Researcher: The target is the carrier domain of the nonribosomal peptide synthetase atnA from Emericella nidulans: EPVTETEKAVASLWSQVLKIPYESFGLNDNFFRLGGDSISAMKLSAAARSTGMSLTVAKIFGHPTLEAMSQIAVELS

The starting nanobody is: QVQLQESGGGLVQAGGSLRLSCATSTHISSIGIMAWFRQAPGKEREFVAVLNVRRGTTDYANSVKNRFTISRDNAKNTVYLQMNSLKPEDTAVYYCAATKGRWMLRTSGFYDNWGQGTQVTVSS

The two are predicted to dock like this:
Amino acid sequence: EPVTETEKAVASLWSQVLKIPYESFGLNDNFFRLGGDSISAMKLSAAARSTGMSLTVAKIFGHPTLEAMSQIAVELS
Amino acid sequence: QVQLQESGGGLVQAGGSLRLSCATSTHISSIGIMAWFRQAPGKEREFVAVLNVRRGTTDYANSVKNRFTISRDNAKNTVYLQMNSLKPEDTAVYYCAATKGRWMLRTSGFYDNWGQGTQVTVSS
């Protein structure tokens, strides 16, 4: 279950992009096992930018769990 | 806990403009994210606009983009929603919301401080 502000934000973006309930997944879940693909990864990157978050497609592939992805998300400069 | 109070709602003809205000009980610089939501009768509360107070960045729902502008006046501890080219479908109770943090989220459940709302009615 998301705890930090960033974990909650990334989880809300996953929910939006994958069209799954926010409460249906947790920190150990994998974006791609939940139905993500390269197209949804691009959508996730764009959605993150809208919130002020830098989360590149390369980083999404490299850090596919909710917990790991949240740890590498940073503010846009 | 910050207290929020909206004002400026009313009746306006389609094509008209209104400016809503959201006064805050604390210095606006101590608030992270401020947003406007609206709720029409029989519908769910929907996102309208959001401002990151520290950075000055904004985001908007597609339905209001280029017609509505969120802004602030730090000296008056007030956030504004300028609503231009109003349409009957903009009729709703408008709510100001705030949360601490840095992400401009569109989901109402992430906002922990809310105003009482102000009615905007756009006649055809």
């Amino acid at each position: 279950e998301p705890v930090t502000e960033t974990e909650k934000a990334v989880a809300s973006l996953w929910s939006q992009v994958l069209k799954i309930p926010y409460e249906s997944f947790g920190l150990n879940d994998n974006f791609f096992r939940l139905g993500g693909d390269s197209i949804s990864a691009m959508k996730l990157s764009a959605a993150a930018r809208s919130t002020g978050m830098s989360l590149t497609v390369a980083k999404i592939f490299g850090h596919p769990t909710l917990e790991a992805m949240s740890q590498i998300a940073v503010e846009l400069s | 806990q910050v207290q929020l109070q909206e004002s400026g709602g009313g009746l306006v003809q389609a094509g008209g403009s209104l400016r809503l205000s959201c006064a805050t009980s604390t210095h606006i610089s101590s608030i992270g994210i401020m947003a406007w939501f609206r709720q029409a009768p029989g519908k769910e509360r929907e996102f309208v606009a959001v401002l990151n107070v520290r950075r000055g960045t904004t985001d908007y729902a597609n339905s209001v983009k280029n017609r509505f502008t969120i802004s602030r006046d730090n000296a008056k501890n007030t956030v504004y929603l300028q609503m231009n080219s109003l349409k009957p479908e903009d009729t709703a109770v408008y709510y100001c919301a705030a949360t601490k943090g840095r992400w401009m989220l569109r989901t109402s459940g992430f906002y922990d401080n809310w105003g009482q709302g102000t009615q905007v009615t756009v006649s055809s």

How does it sit?

Modeller: Every structure and outcome here is a computed prediction, unconfirmed by experiment. Numbering runs sequentially along each chain, without an antibody scheme. The binder's CDR3 lies across the target helix bearing E5, T6, A9 and S12 and reaches T51 on another helix. CDR2 meets the target's loop residue E75.

Researcher: What about G to Y at position 101 and M to F at position 104? Binder G101 grazes target E5, while M104 rests on target T51, their backbones hydrogen-bonded.

Modeller: The calculation strongly disfavors this mutant and finds no reliable pose. Either ring might crowd the interface.

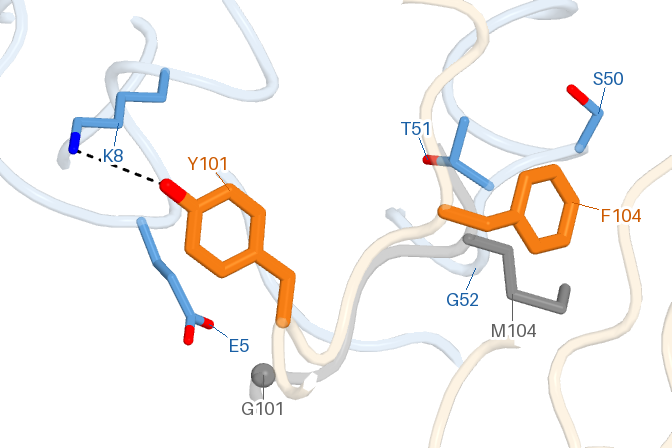
Positions 101 and 104 near target E5 and T51, with old side chains gray, new ones orange and target residues blue. Dashes in these pictures mark polar contacts in a single prediction; only those that persist from model to model count as bonds in the text.

Researcher: Take R to K at position 54, R to M at 55, D to N at 59 and R to Y at 102. These arginines form salt bridges with target E75, and D59 brushes target S50.

Modeller: That is expected to hurt badly, leaving the pose uncertain. Less positive charge around E75 is a plausible cause.

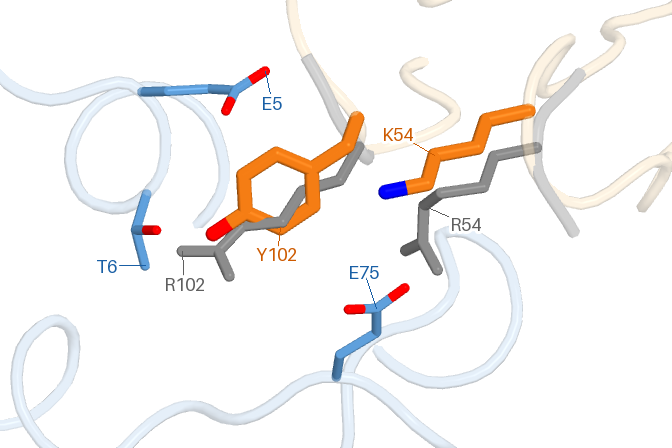
Lysine 54 and tyrosine 102 with target E5, T6 and E75.

Researcher: And W to Y at position 103 with L to F at 105? W103 sits against target E5, T6, A9, G52, M53 and E75, hydrogen-bonding to T6. L105 touches A9.

Modeller: It comes out behind in the prediction. Both replacements keep those contacts, so the cause is unclear, though binder R55 loses its bridge to E75.

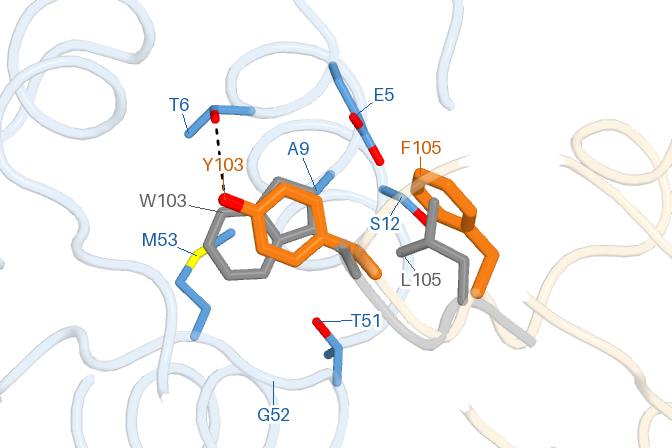
Tyrosine 103 and phenylalanine 105 with target T6, A9 and M53.

Researcher: What of L to G at position 105, over target A9, and F to K at 110, against target S12 and Y22?

Modeller: These are predicted to destabilize the complex greatly, with no dependable pose. Losing nonpolar cover on the helix may be why.

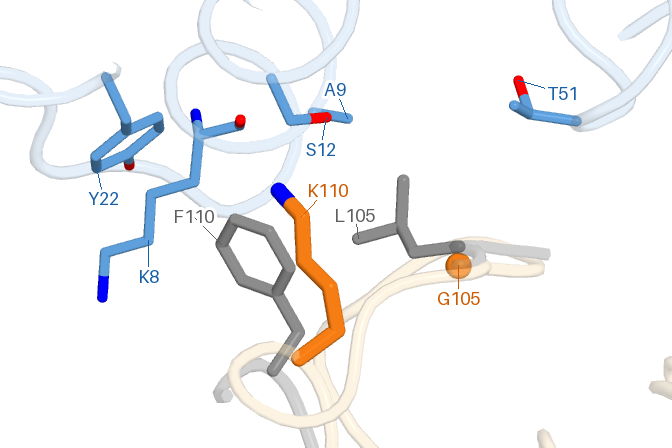
Glycine 105 and lysine 110, overlaid on the earlier pose, near target A9, S12 and Y22.

Researcher: Consider R to D at position 54, R to K at 55, R to G at 102 and F to R at 110. The original arginines pair with target E75, and F110 meets Y22.

Modeller: The mutant falls far behind in the prediction and has no settled placement. Aspartate could repel E75, although the other edits may matter too.

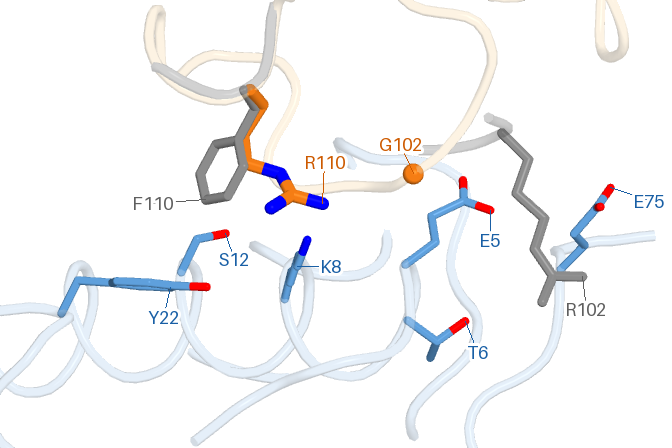
Glycine 102 and arginine 110, overlaid on the earlier pose, near target E75 and Y22.

Researcher: How about D to Q at position 59, beside target S50, and W to E at 103, between target T6 and M53?

Modeller: The calculation heavily disfavors it, and the pose is unresolved. Glutamate probably suits this partly nonpolar, acid-flanked patch poorly.

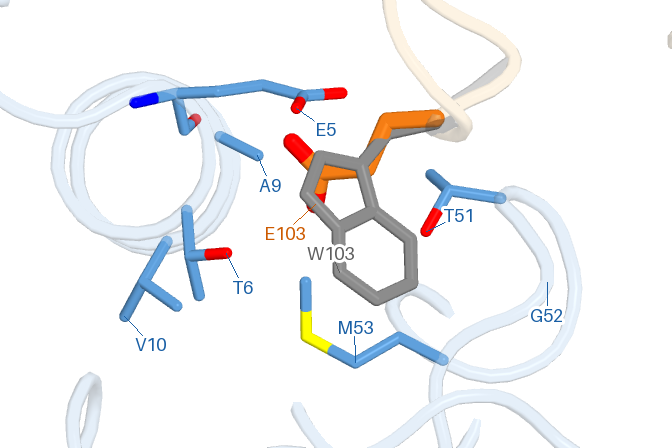
Glutamate 103, overlaid on the earlier pose, near target E5, T6 and M53.

Researcher: Suppose G to R at position 101, which skims target E5, and F to H at 110, which leans on target S12 and Y22.

Modeller: Expect that to hurt considerably; no credible pose emerges. Any attraction to E5 may be outweighed by added bulk or weaker nonpolar packing.

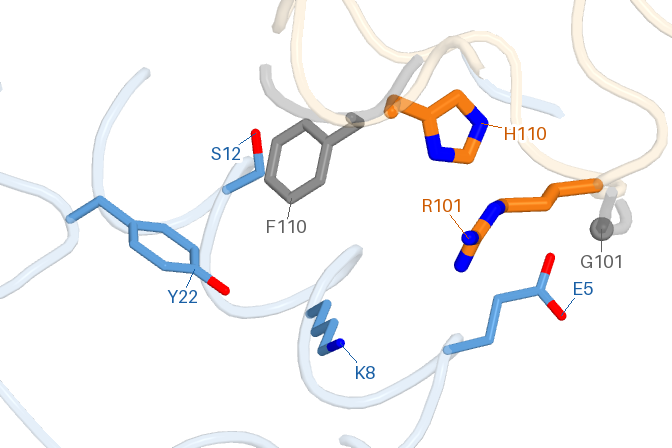
Arginine 101 and histidine 110 with target E5, S12 and Y22.

Researcher: What about M to I at position 34, T to D at 99, M to P at 104 and L to V at 105? M34 and T99 lack steady target contacts, M104 holds T51, and L105 touches A9.

Modeller: The prediction puts it far behind. V105 adds target S12, but P104 loses the backbone hydrogen bond to T51, and binder F110 leaves S12 and Y22. Proline has no amide hydrogen to donate, which may contribute.

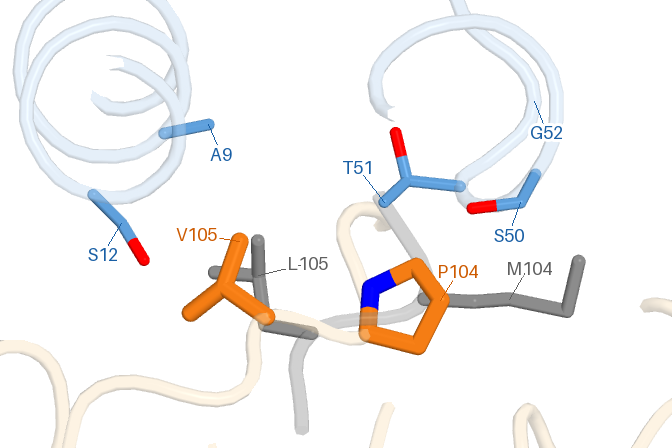
Proline 104 and valine 105 with target A9, S12 and T51.

Researcher: And G to W at position 101, next to target E5, with M to A at 104, on target T51?

Modeller: This is disfavored by the calculation. W101 lies against target E5 and K8, and A104 keeps the backbone bond. However, the binder's R54 bridge to E75 and W103 hydrogen bond to T6 disappear, perhaps because the loop shifts.

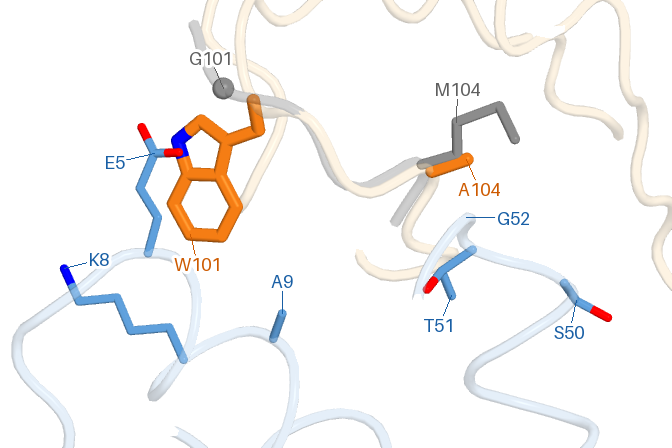
Tryptophan 101 and alanine 104 with target E5, K8 and T51.

Researcher: Take R to M at position 54, R to L at 55, D to V at 59 and W to F at 103. The arginines bridge to target E75, D59 borders S50, and W103 spans T6 to M53.

Modeller: They are predicted to destabilize the complex severely, with no trustworthy pose. Neither replacement for arginine can form a salt bridge, a likely cost.

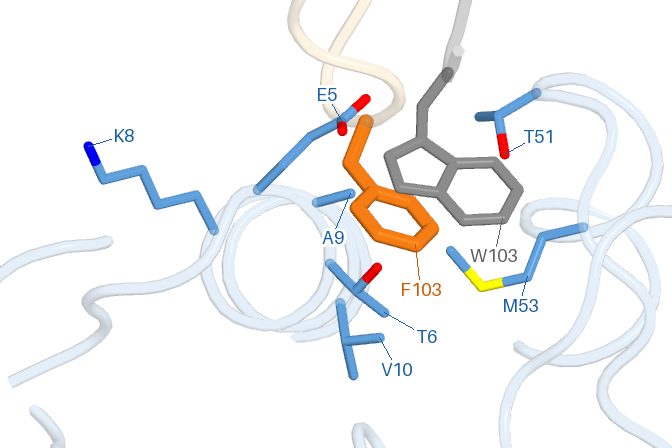
Phenylalanine 103, overlaid on the earlier pose, near target T6, A9 and M53.

Researcher: What of R to D at position 102 and W to S at 103? Both originals contact target E5, T6 and E75.

Modeller: The pair is expected to hurt greatly, and placement becomes doubtful. Aspartate would face acidic neighbours, while serine probably leaves a gap.

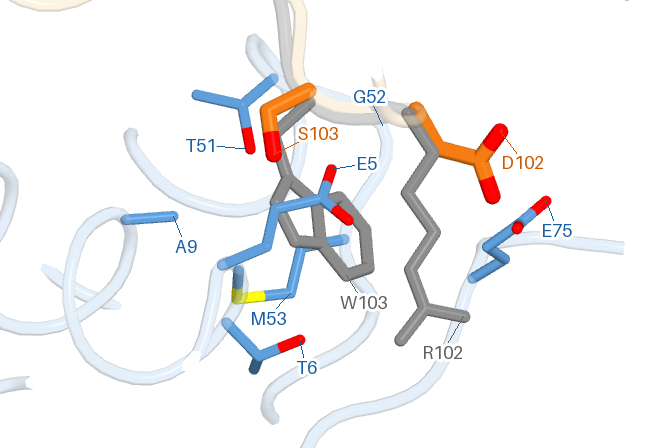
Aspartate 102 and serine 103, overlaid on the earlier pose, near target E5, T6 and E75.

Researcher: Consider W to F at position 103, M to L at 104, L to M at 105 and F to Y at 110. The originals respectively cover the target's T6 and M53 patch, T51, A9, and S12 with Y22.

Modeller: This mutant comes out ahead in the prediction and becomes the current lead, with every edit kept. F103 occupies much the same patch without the T6 hydrogen bond, and L104 retains the backbone bond. M105 spreads over target A9, S12, L13 and T51, while Y110 hydrogen-bonds to E5. Flexible methionine and the added hydroxyl may improve the fit, but no edit is isolated.

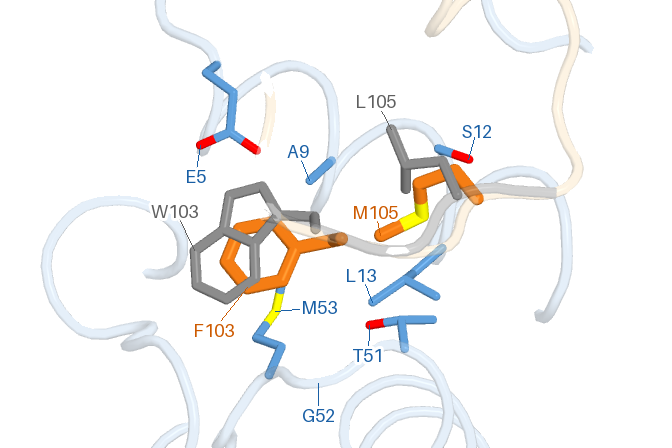
Phenylalanine 103 and methionine 105 with target A9, L13, T51 and M53.

Researcher: How about R to G at position 55 and G to K at 101? R55 bridges to target E75 and hydrogen-bonds to the L76 backbone; G101 grazes E5.

Modeller: It trails the current lead badly in the prediction, without a clear pose. Glycine cannot make arginine's side-chain bonds, which may explain it.

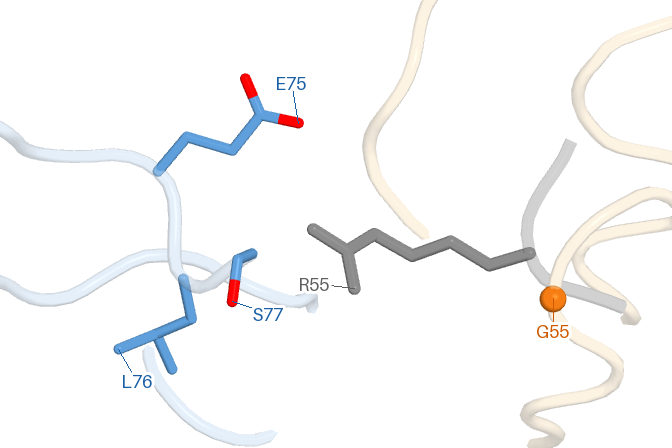
Glycine 55 with target E75, L76 and S77.

Researcher: And T to I at position 99, which has no steady contact, with G to V at 109, which brushes target Y22?

Modeller: The calculation favors them, and both enter the current lead. V109 now rests on Y22, and I99 just reaches target K8. Binder F103 gains T6 and V74, although R102 loses its E75 bridge and M105 leaves A9 and L13. Valine's nonpolar contact with the ring plausibly contributes.

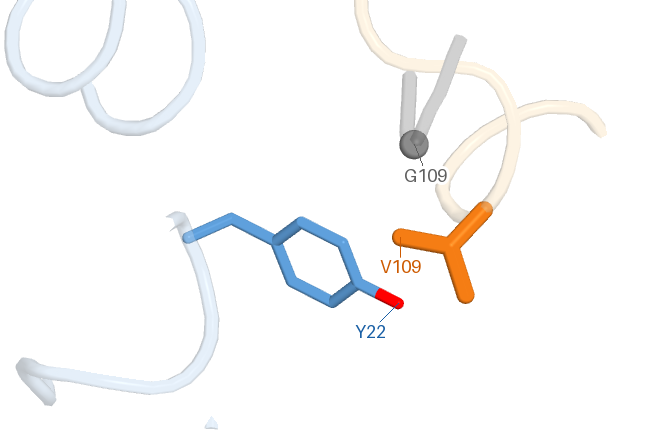
Valine 109 with target Y22.

Researcher: Suppose G to L at position 101, near target E5, and Y to P at 110, now against target P2, K8, A11 and S12.

Modeller: That is predicted to destabilize the complex sharply, and no firm pose remains. Proline removes the aromatic surface and could distort the loop.

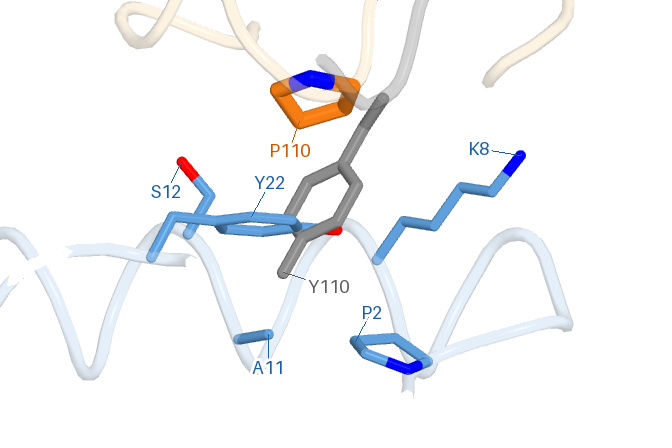
Proline 110 with target P2, K8, A11 and S12.

Researcher: What about I to V at position 99 and R to K at 106? I99 skims target K8, and R106's backbone hydrogen-bonds to target S12.

Modeller: These are expected to help, and the current lead takes both. Neither new residue steadily contacts the target, but binder M105 returns to A9, L13 and T51, leaving K8 and S12. The benefit may be indirect; the contacts do not settle it.

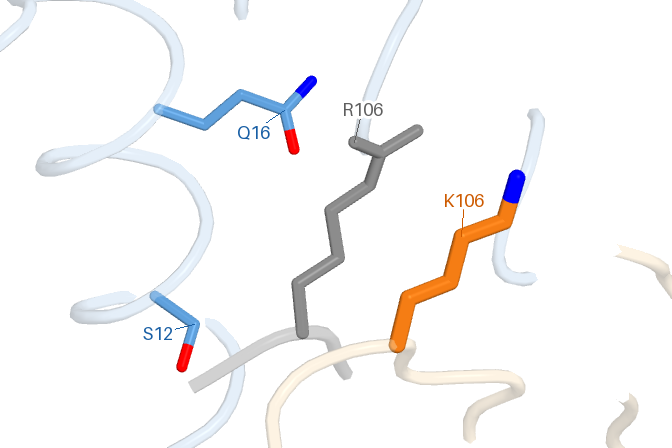
Lysine 106 with target S12 and Q16.

Researcher: Take K to N at position 100, bordering target E5, and F to N at 103, against target E5, T6, G52, M53, V74 and E75.

Modeller: The mutant is strongly disfavored by the calculation, with its pose in doubt. Small, polar asparagine probably cannot replace the ring.

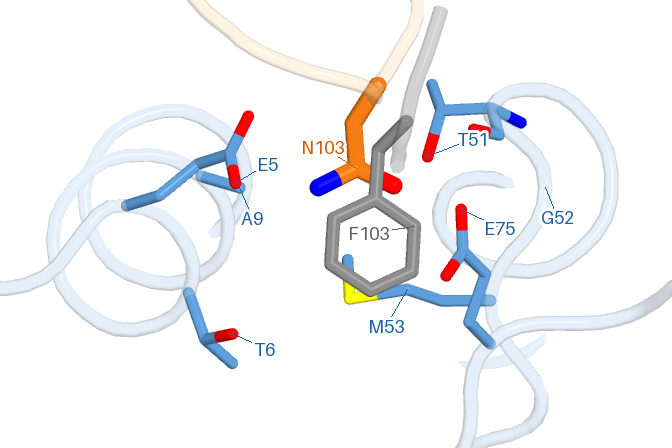
Asparagine 103 with target T6, G52 and M53.

Researcher: And R to M at position 54, G to L at 101, R to I at 102 and V to T at 109? R54 pairs with target E75, G101 skims E5, R102 bonds to E5 and T6, and V109 touches Y22.

Modeller: The prediction leaves it far behind, with no convincing pose. Removing charge partners for both glutamates is a likely factor.

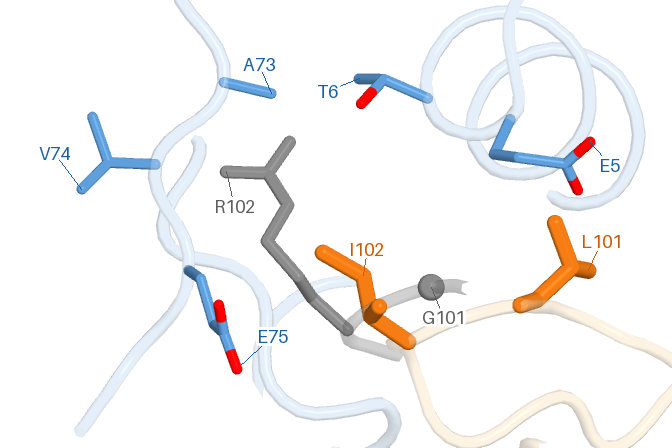
Leucine 101 and isoleucine 102 with target E5, T6 and E75.

Researcher: What of R to Q at position 102 and Y to R at 110? R102 bridges to target E5, while Y110 now hydrogen-bonds to E5 and covers A9.

Modeller: They are expected to hurt substantially, and the pose is unreliable. Arginine at 110 apparently cannot make up for the lost charge at 102 and the missing ring.

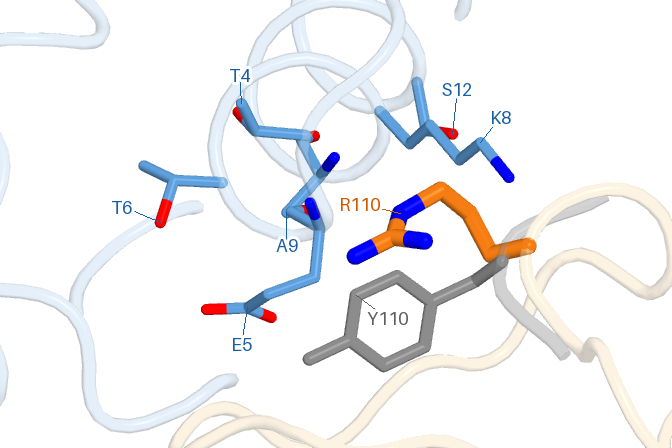
Arginine 110, overlaid on the earlier pose, near target E5, K8 and A9.

Researcher: Which design is best overall?

Modeller: The current lead, carrying V99, F103, L104, M105, K106, V109 and Y110. It comes out far ahead of the start in the prediction, with a confidently modelled interface: QVQLQESGGGLVQAGGSLRLSCATSTHISSIGIMAWFRQAPGKEREFVAVLNVRRGTTDYANSVKNRFTISRDNAKNTVYLQMNSLKPEDTAVYYCAAVKGRFLMKTSVYYDNWGQGTQVTVSS

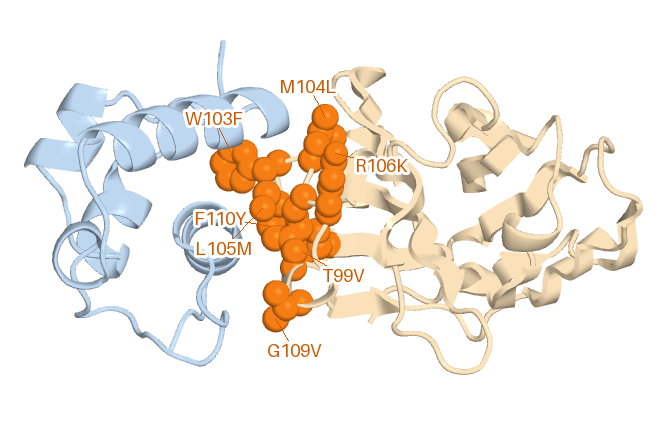
The final complex, with target pale blue, binder pale orange and changed side chains as orange spheres.

Researcher: So what does this target want?

Modeller: The predictions favor binder arginines at 54 and 55 facing target E75, and at 102 facing E5 and T6. They favor an aromatic ring at 103 against T6, G52 and M53, with phenylalanine in the best combination. Leucine at 104 preserves the backbone bond to T51, methionine at 105 covers A9 and L13, valine at 109 meets Y22, and tyrosine at 110 hydrogen-bonds to E5.

Because the edits come in groups, individual preferences remain inferences. The predictions argue against replacing those arginines, enlarging G101, putting proline at 104 or 110, placing small polar or acidic residues at 103, or using a positive charge at 110.